# Fitting a minibinder to a Roadblock/LAMTOR2 domain protein

How does a small protein cover a surface where oily side chains lie among negative charges? Burying hydrophobic groups is favorable, but taking water away from a carboxylate is costly unless a polar partner takes its place. This site on a bacterial Roadblock/LAMTOR2 domain-containing protein poses that problem to an 83-residue helical minibinder. Nothing here is measured; all structures and effects are predictions.

Target sequence: MVRTNWKVFEEDYWAINTTMKELLGNSNSTSVLLLDKTGQLISSVGEEPEFDMHSFASLCAADFEANAQLAQLIGEKDFSTLYHQGSNESMYLARVEQNIILVVLFDKRTTLGLVRLRVKKAVDNLNVVIRRLYDKLEYENEELTESEFDEEFAAEAEMEIDSLFSD

Starting binder sequence: NDDDEDDDKIRKKLKKRNEVLLKFMILLYKKKKLSFDEFFILVFFMKRQAENAGKVKPNKTEKKLIKELKKNLKEVKKDIKKQ

Each design makes one or more replacements in the binder and is ranked against the parent, meaning the best design so far.

## Helix 2 and the following loop

Is it true that F44M would impair recognition of the target? Binder Phe44, in helix 2, rests against target Tyr13, Ile16, Ile42 and Ser43.

No, predicted recognition stays steady, and the parent is kept. Methionine retains Tyr13 and Ile42, suggesting that a flexible hydrophobic chain can stand in for the ring.

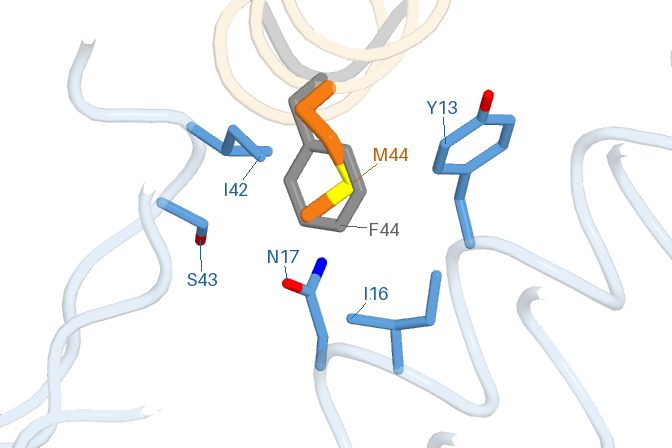
F44M beside target Tyr13, Ile16 and Ile42, with the old side chain gray, the new one orange and target residues blue. Dashes in these pictures mark polar contacts in a single prediction; the text goes by what most predictions agree on, which may be fewer bonds.

What does K57Q do to predicted affinity? Binder Lys57 lies in a loop, touching target Asp167.

Nothing meaningful, so lysine stays. Glutamine forms a hydrogen bond to Asp167 while binder Arg17 loses one to target Ser163, possibly an even trade.

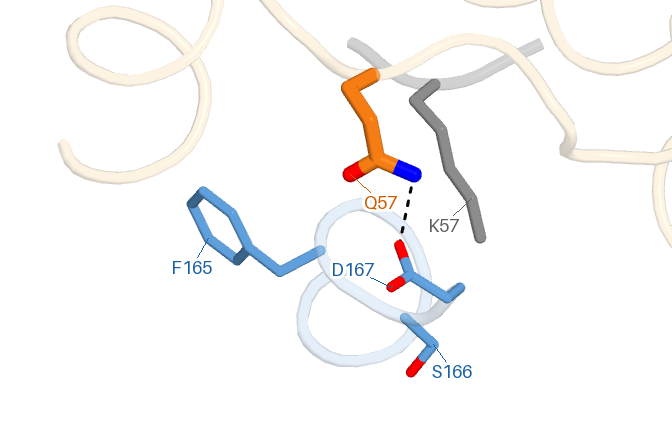
K57Q with target Phe165, Ser166 and Asp167.

Should K47G count as a predicted gain in binding? Binder Lys47, in helix 2, contacts target Trp6, Tyr13 and Trp14 and forms a salt bridge with Glu10.

Yes, it gains modelled binding and becomes the parent. Glycine only grazes Trp6 and Tyr13, but binder Lys15 now meets Trp6 and pairs with Glu10. Binder Arg17 pairs with target Glu160, although it and binder Gln49 let go of target Leu164. Glycine usually destabilizes helices, so removing the long chain may relieve enough crowding to repay that cost.

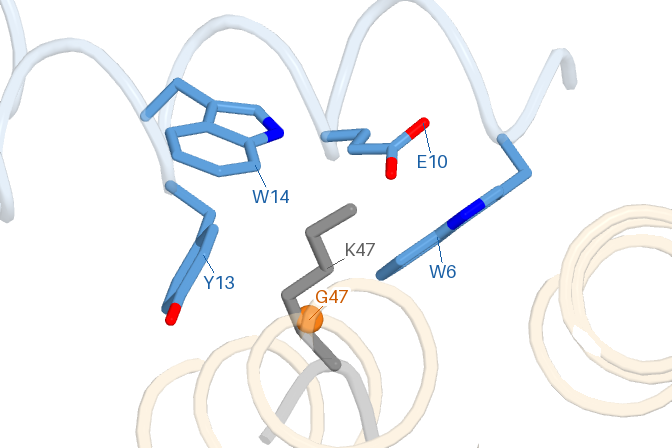
K47G with target Trp6, Glu10, Tyr13 and Trp14.

## The edges of helices 1 and 3

Would K15R be expected to impair recognition? Binder Lys15, in helix 1, touches target Trp6 and pairs with Glu10.

No, predicted recognition is unchanged, as is the parent. Arginine preserves both interactions and also lies against Glu10, so either positive side chain seems to serve.

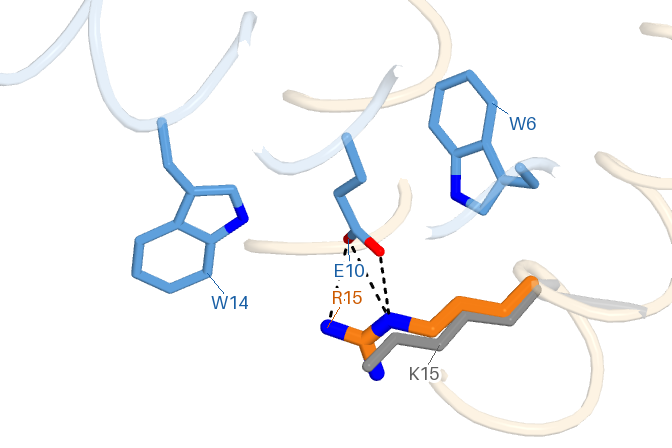
K15R with target Trp6, Glu10 and Trp14.

How does I80L affect computed affinity? Binder Ile80, near the end of helix 3, meets target Phe149 and Asp150.

It holds steady, and isoleucine stays. Leucine exchanges Phe149 for target Glu151, while binder Lys30 gains hydrogen bonds to the target backbone at Leu137 and Glu138. This edge appears tolerant of a different hydrophobic shape.

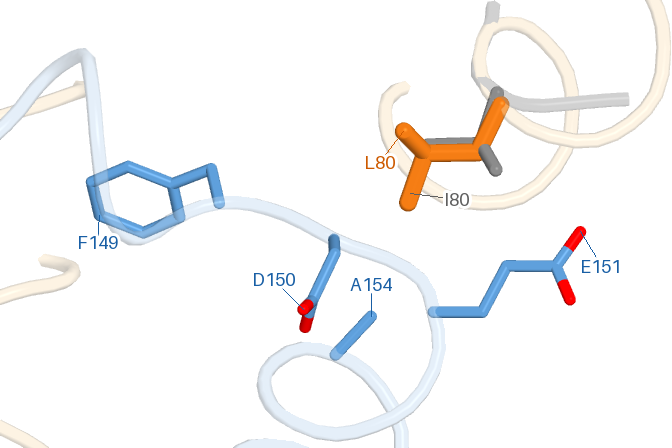
I80L with target Phe149, Asp150 and Glu151.

## The central hydrophobic patch and its borders

Is K15E/F40M/L73K a predicted gain-of-binding variant? Binder Lys15 contacts target Trp6 and Glu10. Binder Phe40, in helix 2, sits among target Ile16, Leu34, Ile42, Ile100, Ile130 and Leu133. Binder Leu73, in helix 3, meets target Ala154, Ala157, Glu158 and Ile161.

No, the computed effect is neutral, and none is carried forward. Met40 keeps only Ile42, Ile100 and Leu133, while Glu15 and Lys73 form salt bridges with target Lys7 and Glu158, respectively. New charge pairs may offset lost packing, but the individual effects cannot be separated.

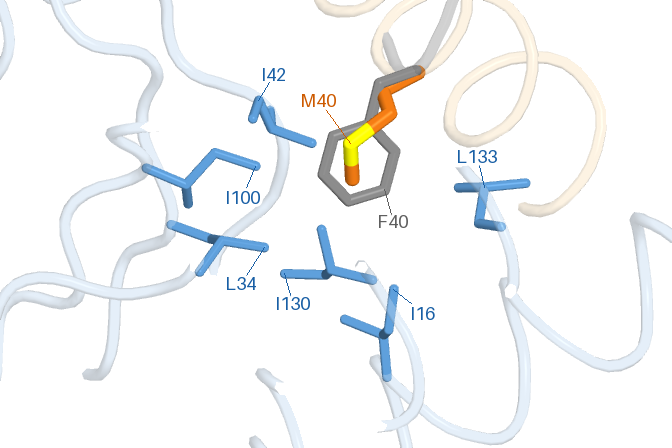
F40M with target Ile16, Leu34, Ile42, Ile100, Ile130 and Leu133.

Would F44M impair predicted recognition now that the parent carries Gly47? Binder Phe44 still touches target Tyr13, Ile16, Ile42 and Ser43.

No, modelled recognition improves, and this design becomes the parent. Methionine now holds Ile16 as well as Tyr13 and Ile42, though binder Phe36 loses target Leu137. Only K47G distinguishes this design from the earlier F44M design, so the missing side chain one turn away may let methionine settle better.

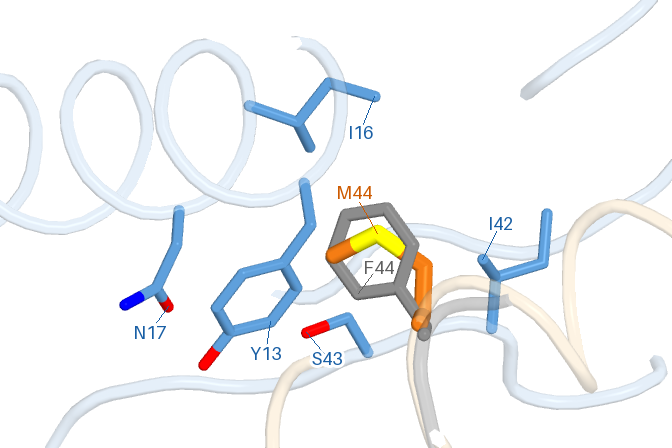
F44M with target Tyr13, Ile16, Ile42 and Ser43.

What does Y29F do to modelled affinity? Binder Tyr29, in helix 1, leans on target Leu137 and Glu138 and hydrogen-bonds to the latter.

Nothing appreciable, so tyrosine remains. Phenylalanine loses the hydrogen bond but keeps both neighbors and adds target Asn141. The hydroxyl probably contributes little, since water can also satisfy a glutamate.

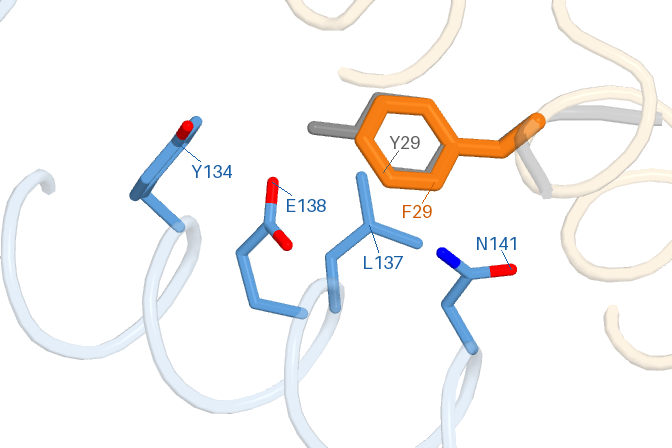
Y29F with target Leu137, Glu138 and Asn141.

Should F40L be expected to gain binding? Binder Phe40 spans the target's hydrophobic patch, including Ile42, Ile100 and Leu133.

No, predicted binding is about equal, and the parent stands. Leucine touches only Ile42, which binder Met44 releases, while binder Phe39 picks up Leu133. That may compensate in part, but the contacts do not explain why so much packing is dispensable.

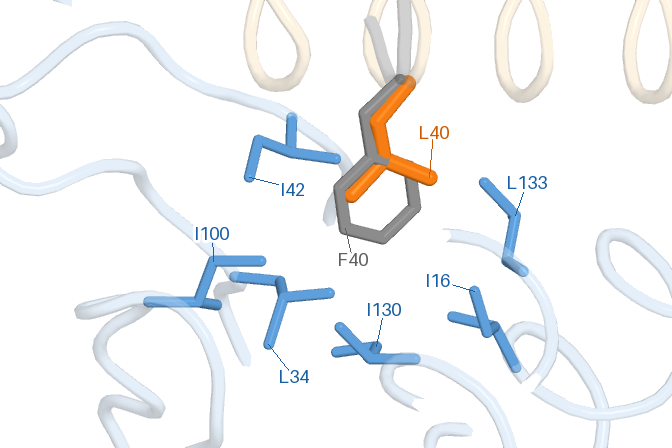
F40L amid target Ile16, Leu34, Ile42, Ile100, Ile130 and Leu133.

Is it true that M46Y would impair recognition? Binder Met46, in helix 2, lies against target Trp6.

No, computed recognition holds level, and methionine stays. Tyrosine keeps Trp6 and reaches target Leu164, an extra contact that apparently adds little.

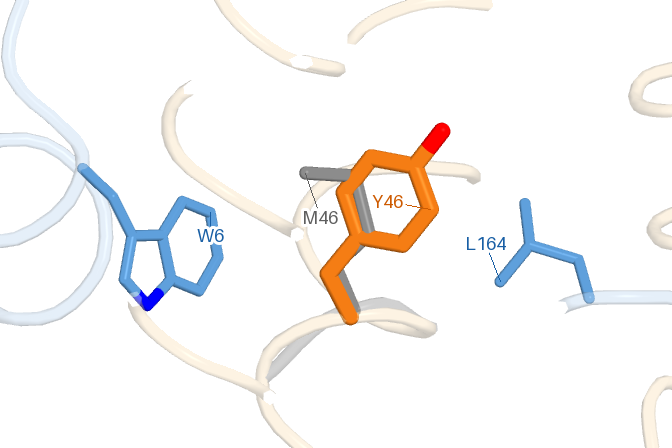
M46Y with target Trp6 and Leu164.

## Around the target's N-terminal segment

What does K15R/I26L/A50V do to predicted affinity? In this parent's helix 1, Lys15 has no persistent partner and Ile26 touches target Asn141 and Leu144. Binder Ala50, in helix 2, just brushes target Glu10.

It raises it, and all three replacements enter the parent. Arg15 lies against target Trp6 and pairs with Glu10, despite the nearby positive charge of target Lys7. Leu26 meets target Glu140 and Leu144, and Val50 skims Trp6 and Glu10. Binder Tyr29 and Lys30 also gain Asn141 and Leu144, respectively. The restored salt bridge and adjusted packing may both help, but no single replacement can be credited, and K15R alone is neutral in an earlier parent.

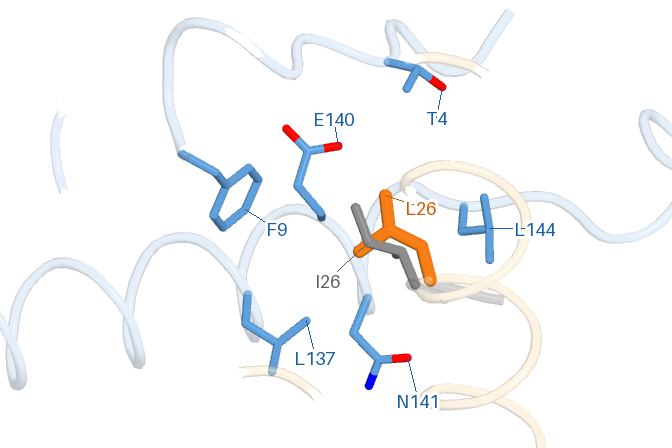
I26L with target Glu140, Asn141 and Leu144.

Does E19H qualify as a predicted gain in binding? Binder Glu19, in helix 1, touches target Asn5 and Trp6 and hydrogen-bonds to the Trp6 backbone.

No, modelled binding is much the same, so glutamate stays. Histidine bonds to the backbone of target Thr4 instead, perhaps an equivalent anchor.

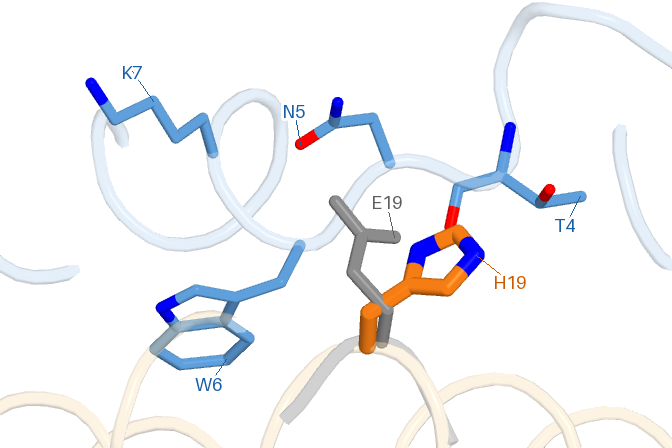
E19H with target Thr4, Asn5 and Trp6.

## Across the rim and the center

Would K63A be expected to impair recognition? Binder Lys63, in helix 3, makes only glancing contact with target Phe165.

No, predicted recognition stays steady, and the parent is retained. Alanine touches Phe165 just as lightly, suggesting that the long charged chain does little here.

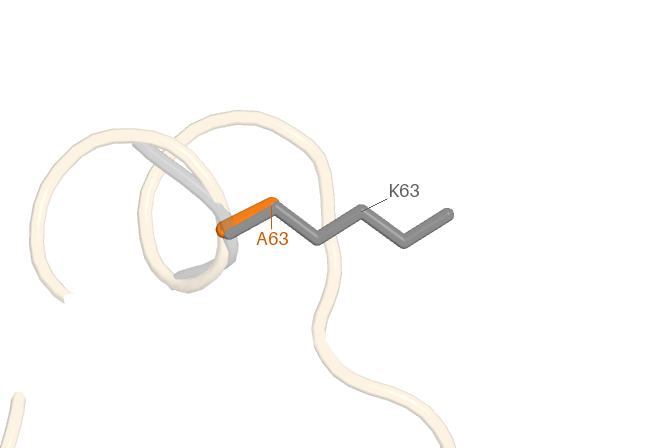
K63A, with no target residue close enough to be drawn.

How does F40V change computed affinity? Binder Phe40 still contacts target Ile16, Leu34, Ile42, Ile100, Ile130 and Leu133.

Not meaningfully, and phenylalanine stays. Valine keeps only Leu133, but binder Phe36, Phe39 and Val43 gain target Leu137, Leu133 and Phe9, respectively. Neighboring hydrophobic residues may share the load when this side chain shrinks.

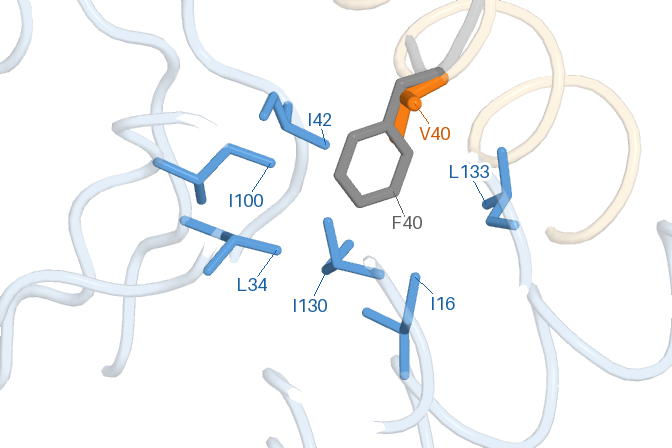
F40V with target Ile16, Leu34, Ile42, Ile100, Ile130 and Leu133.

Should E5D/E19D/Y29F be considered a predicted gain-of-binding variant? In binder helix 1, Glu5 has no lasting target contact, Glu19 meets target Asn5 and Trp6, and Tyr29 meets target Leu137, Glu138 and Asn141.

No, the set is neutral for computed binding and is not kept. Asp5 stays unengaged, Asp19 preserves the hydrogen bond to the Trp6 backbone, and Phe29 still rests on Leu137 and Glu138 without a hydrogen bond. Binder Lys30 gains one to the backbone of target Leu144. These conservative replacements probably leave the main interactions intact.

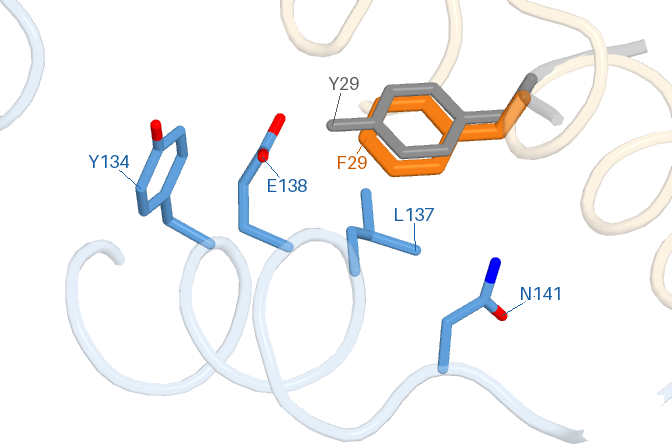
Y29F beside target Tyr134, Leu137, Glu138 and Asn141.

Is it true that I80Y would impair recognition? Binder Ile80 now contacts target Phe149, Asp150 and Glu151.

No, predicted recognition holds steady, and the parent remains. Tyrosine keeps only Phe149, which binder Leu73 gains and binder Lys23 loses, among other shifts. As with leucine, contacts seem to be redistributed without net benefit.

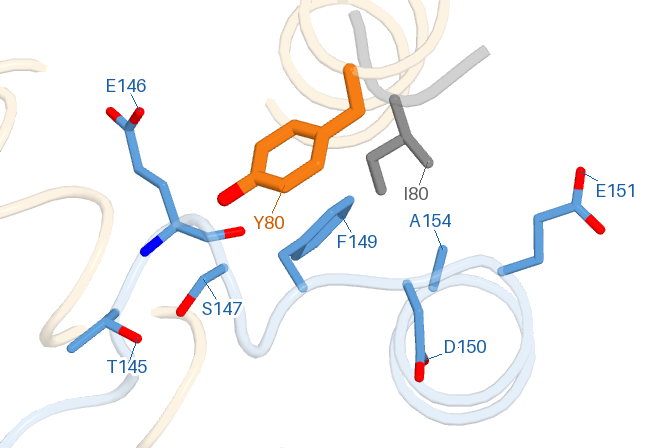
I80Y with target Phe149, Asp150 and Glu151.

## The whole interface

Which design ranks highest? It carries K15R/I26L/F44M/K47G/A50V, has a confidently modelled interface and is predicted to bind far better than the start.

Its sequence: NDDDEDDDKIRKKLRKRNEVLLKFMLLLYKKKKLSFDEFFILVMFMGRQVENAGKVKPNKTEKKLIKELKKNLKEVKKDIKKQ

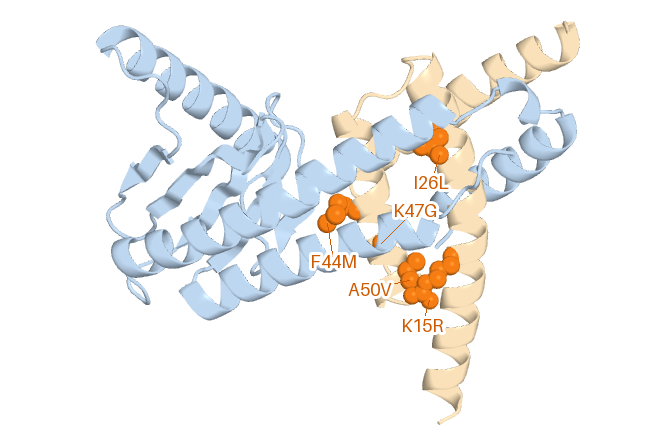
The final complex, with the target pale blue, the binder pale orange and side chains that differ from the start as orange spheres.

What does this target want from a binder? The predictions favor a broad hydrophobic face. Binder Phe36, Phe39, Phe40 and Met44 cover the region around target Ile16, Ile42, Leu133 and Leu137. Binder Val20, Leu21, Phe24, Ile66, Leu69 and Leu73 line the target's C-terminal helix, while binder Leu22, Val43 and Met46 surround target Trp6. Positive side chains border this face, with binder Arg15, Lys31, Lys70 and Lys77 pairing with target Glu10, Glu146, Asp162 and Glu158, respectively. Most of these positions are never varied, so their roles are inferred from contacts.

The clearest predicted preferences in the binder are glycine at 47, flexible methionine at 44 once that glycine is present, and Arg15, Leu26 and Val50 as a group. Position 40 accepts smaller hydrophobic residues, 29 accepts either tyrosine or phenylalanine, and 19, 57, 63 and 80 tolerate the alternatives tried. No design ranks below its parent, so there is little evidence on what to avoid. The predictions argue mainly against keeping lysine at 47 for its salt bridge, and against assuming that an added contact means a better design.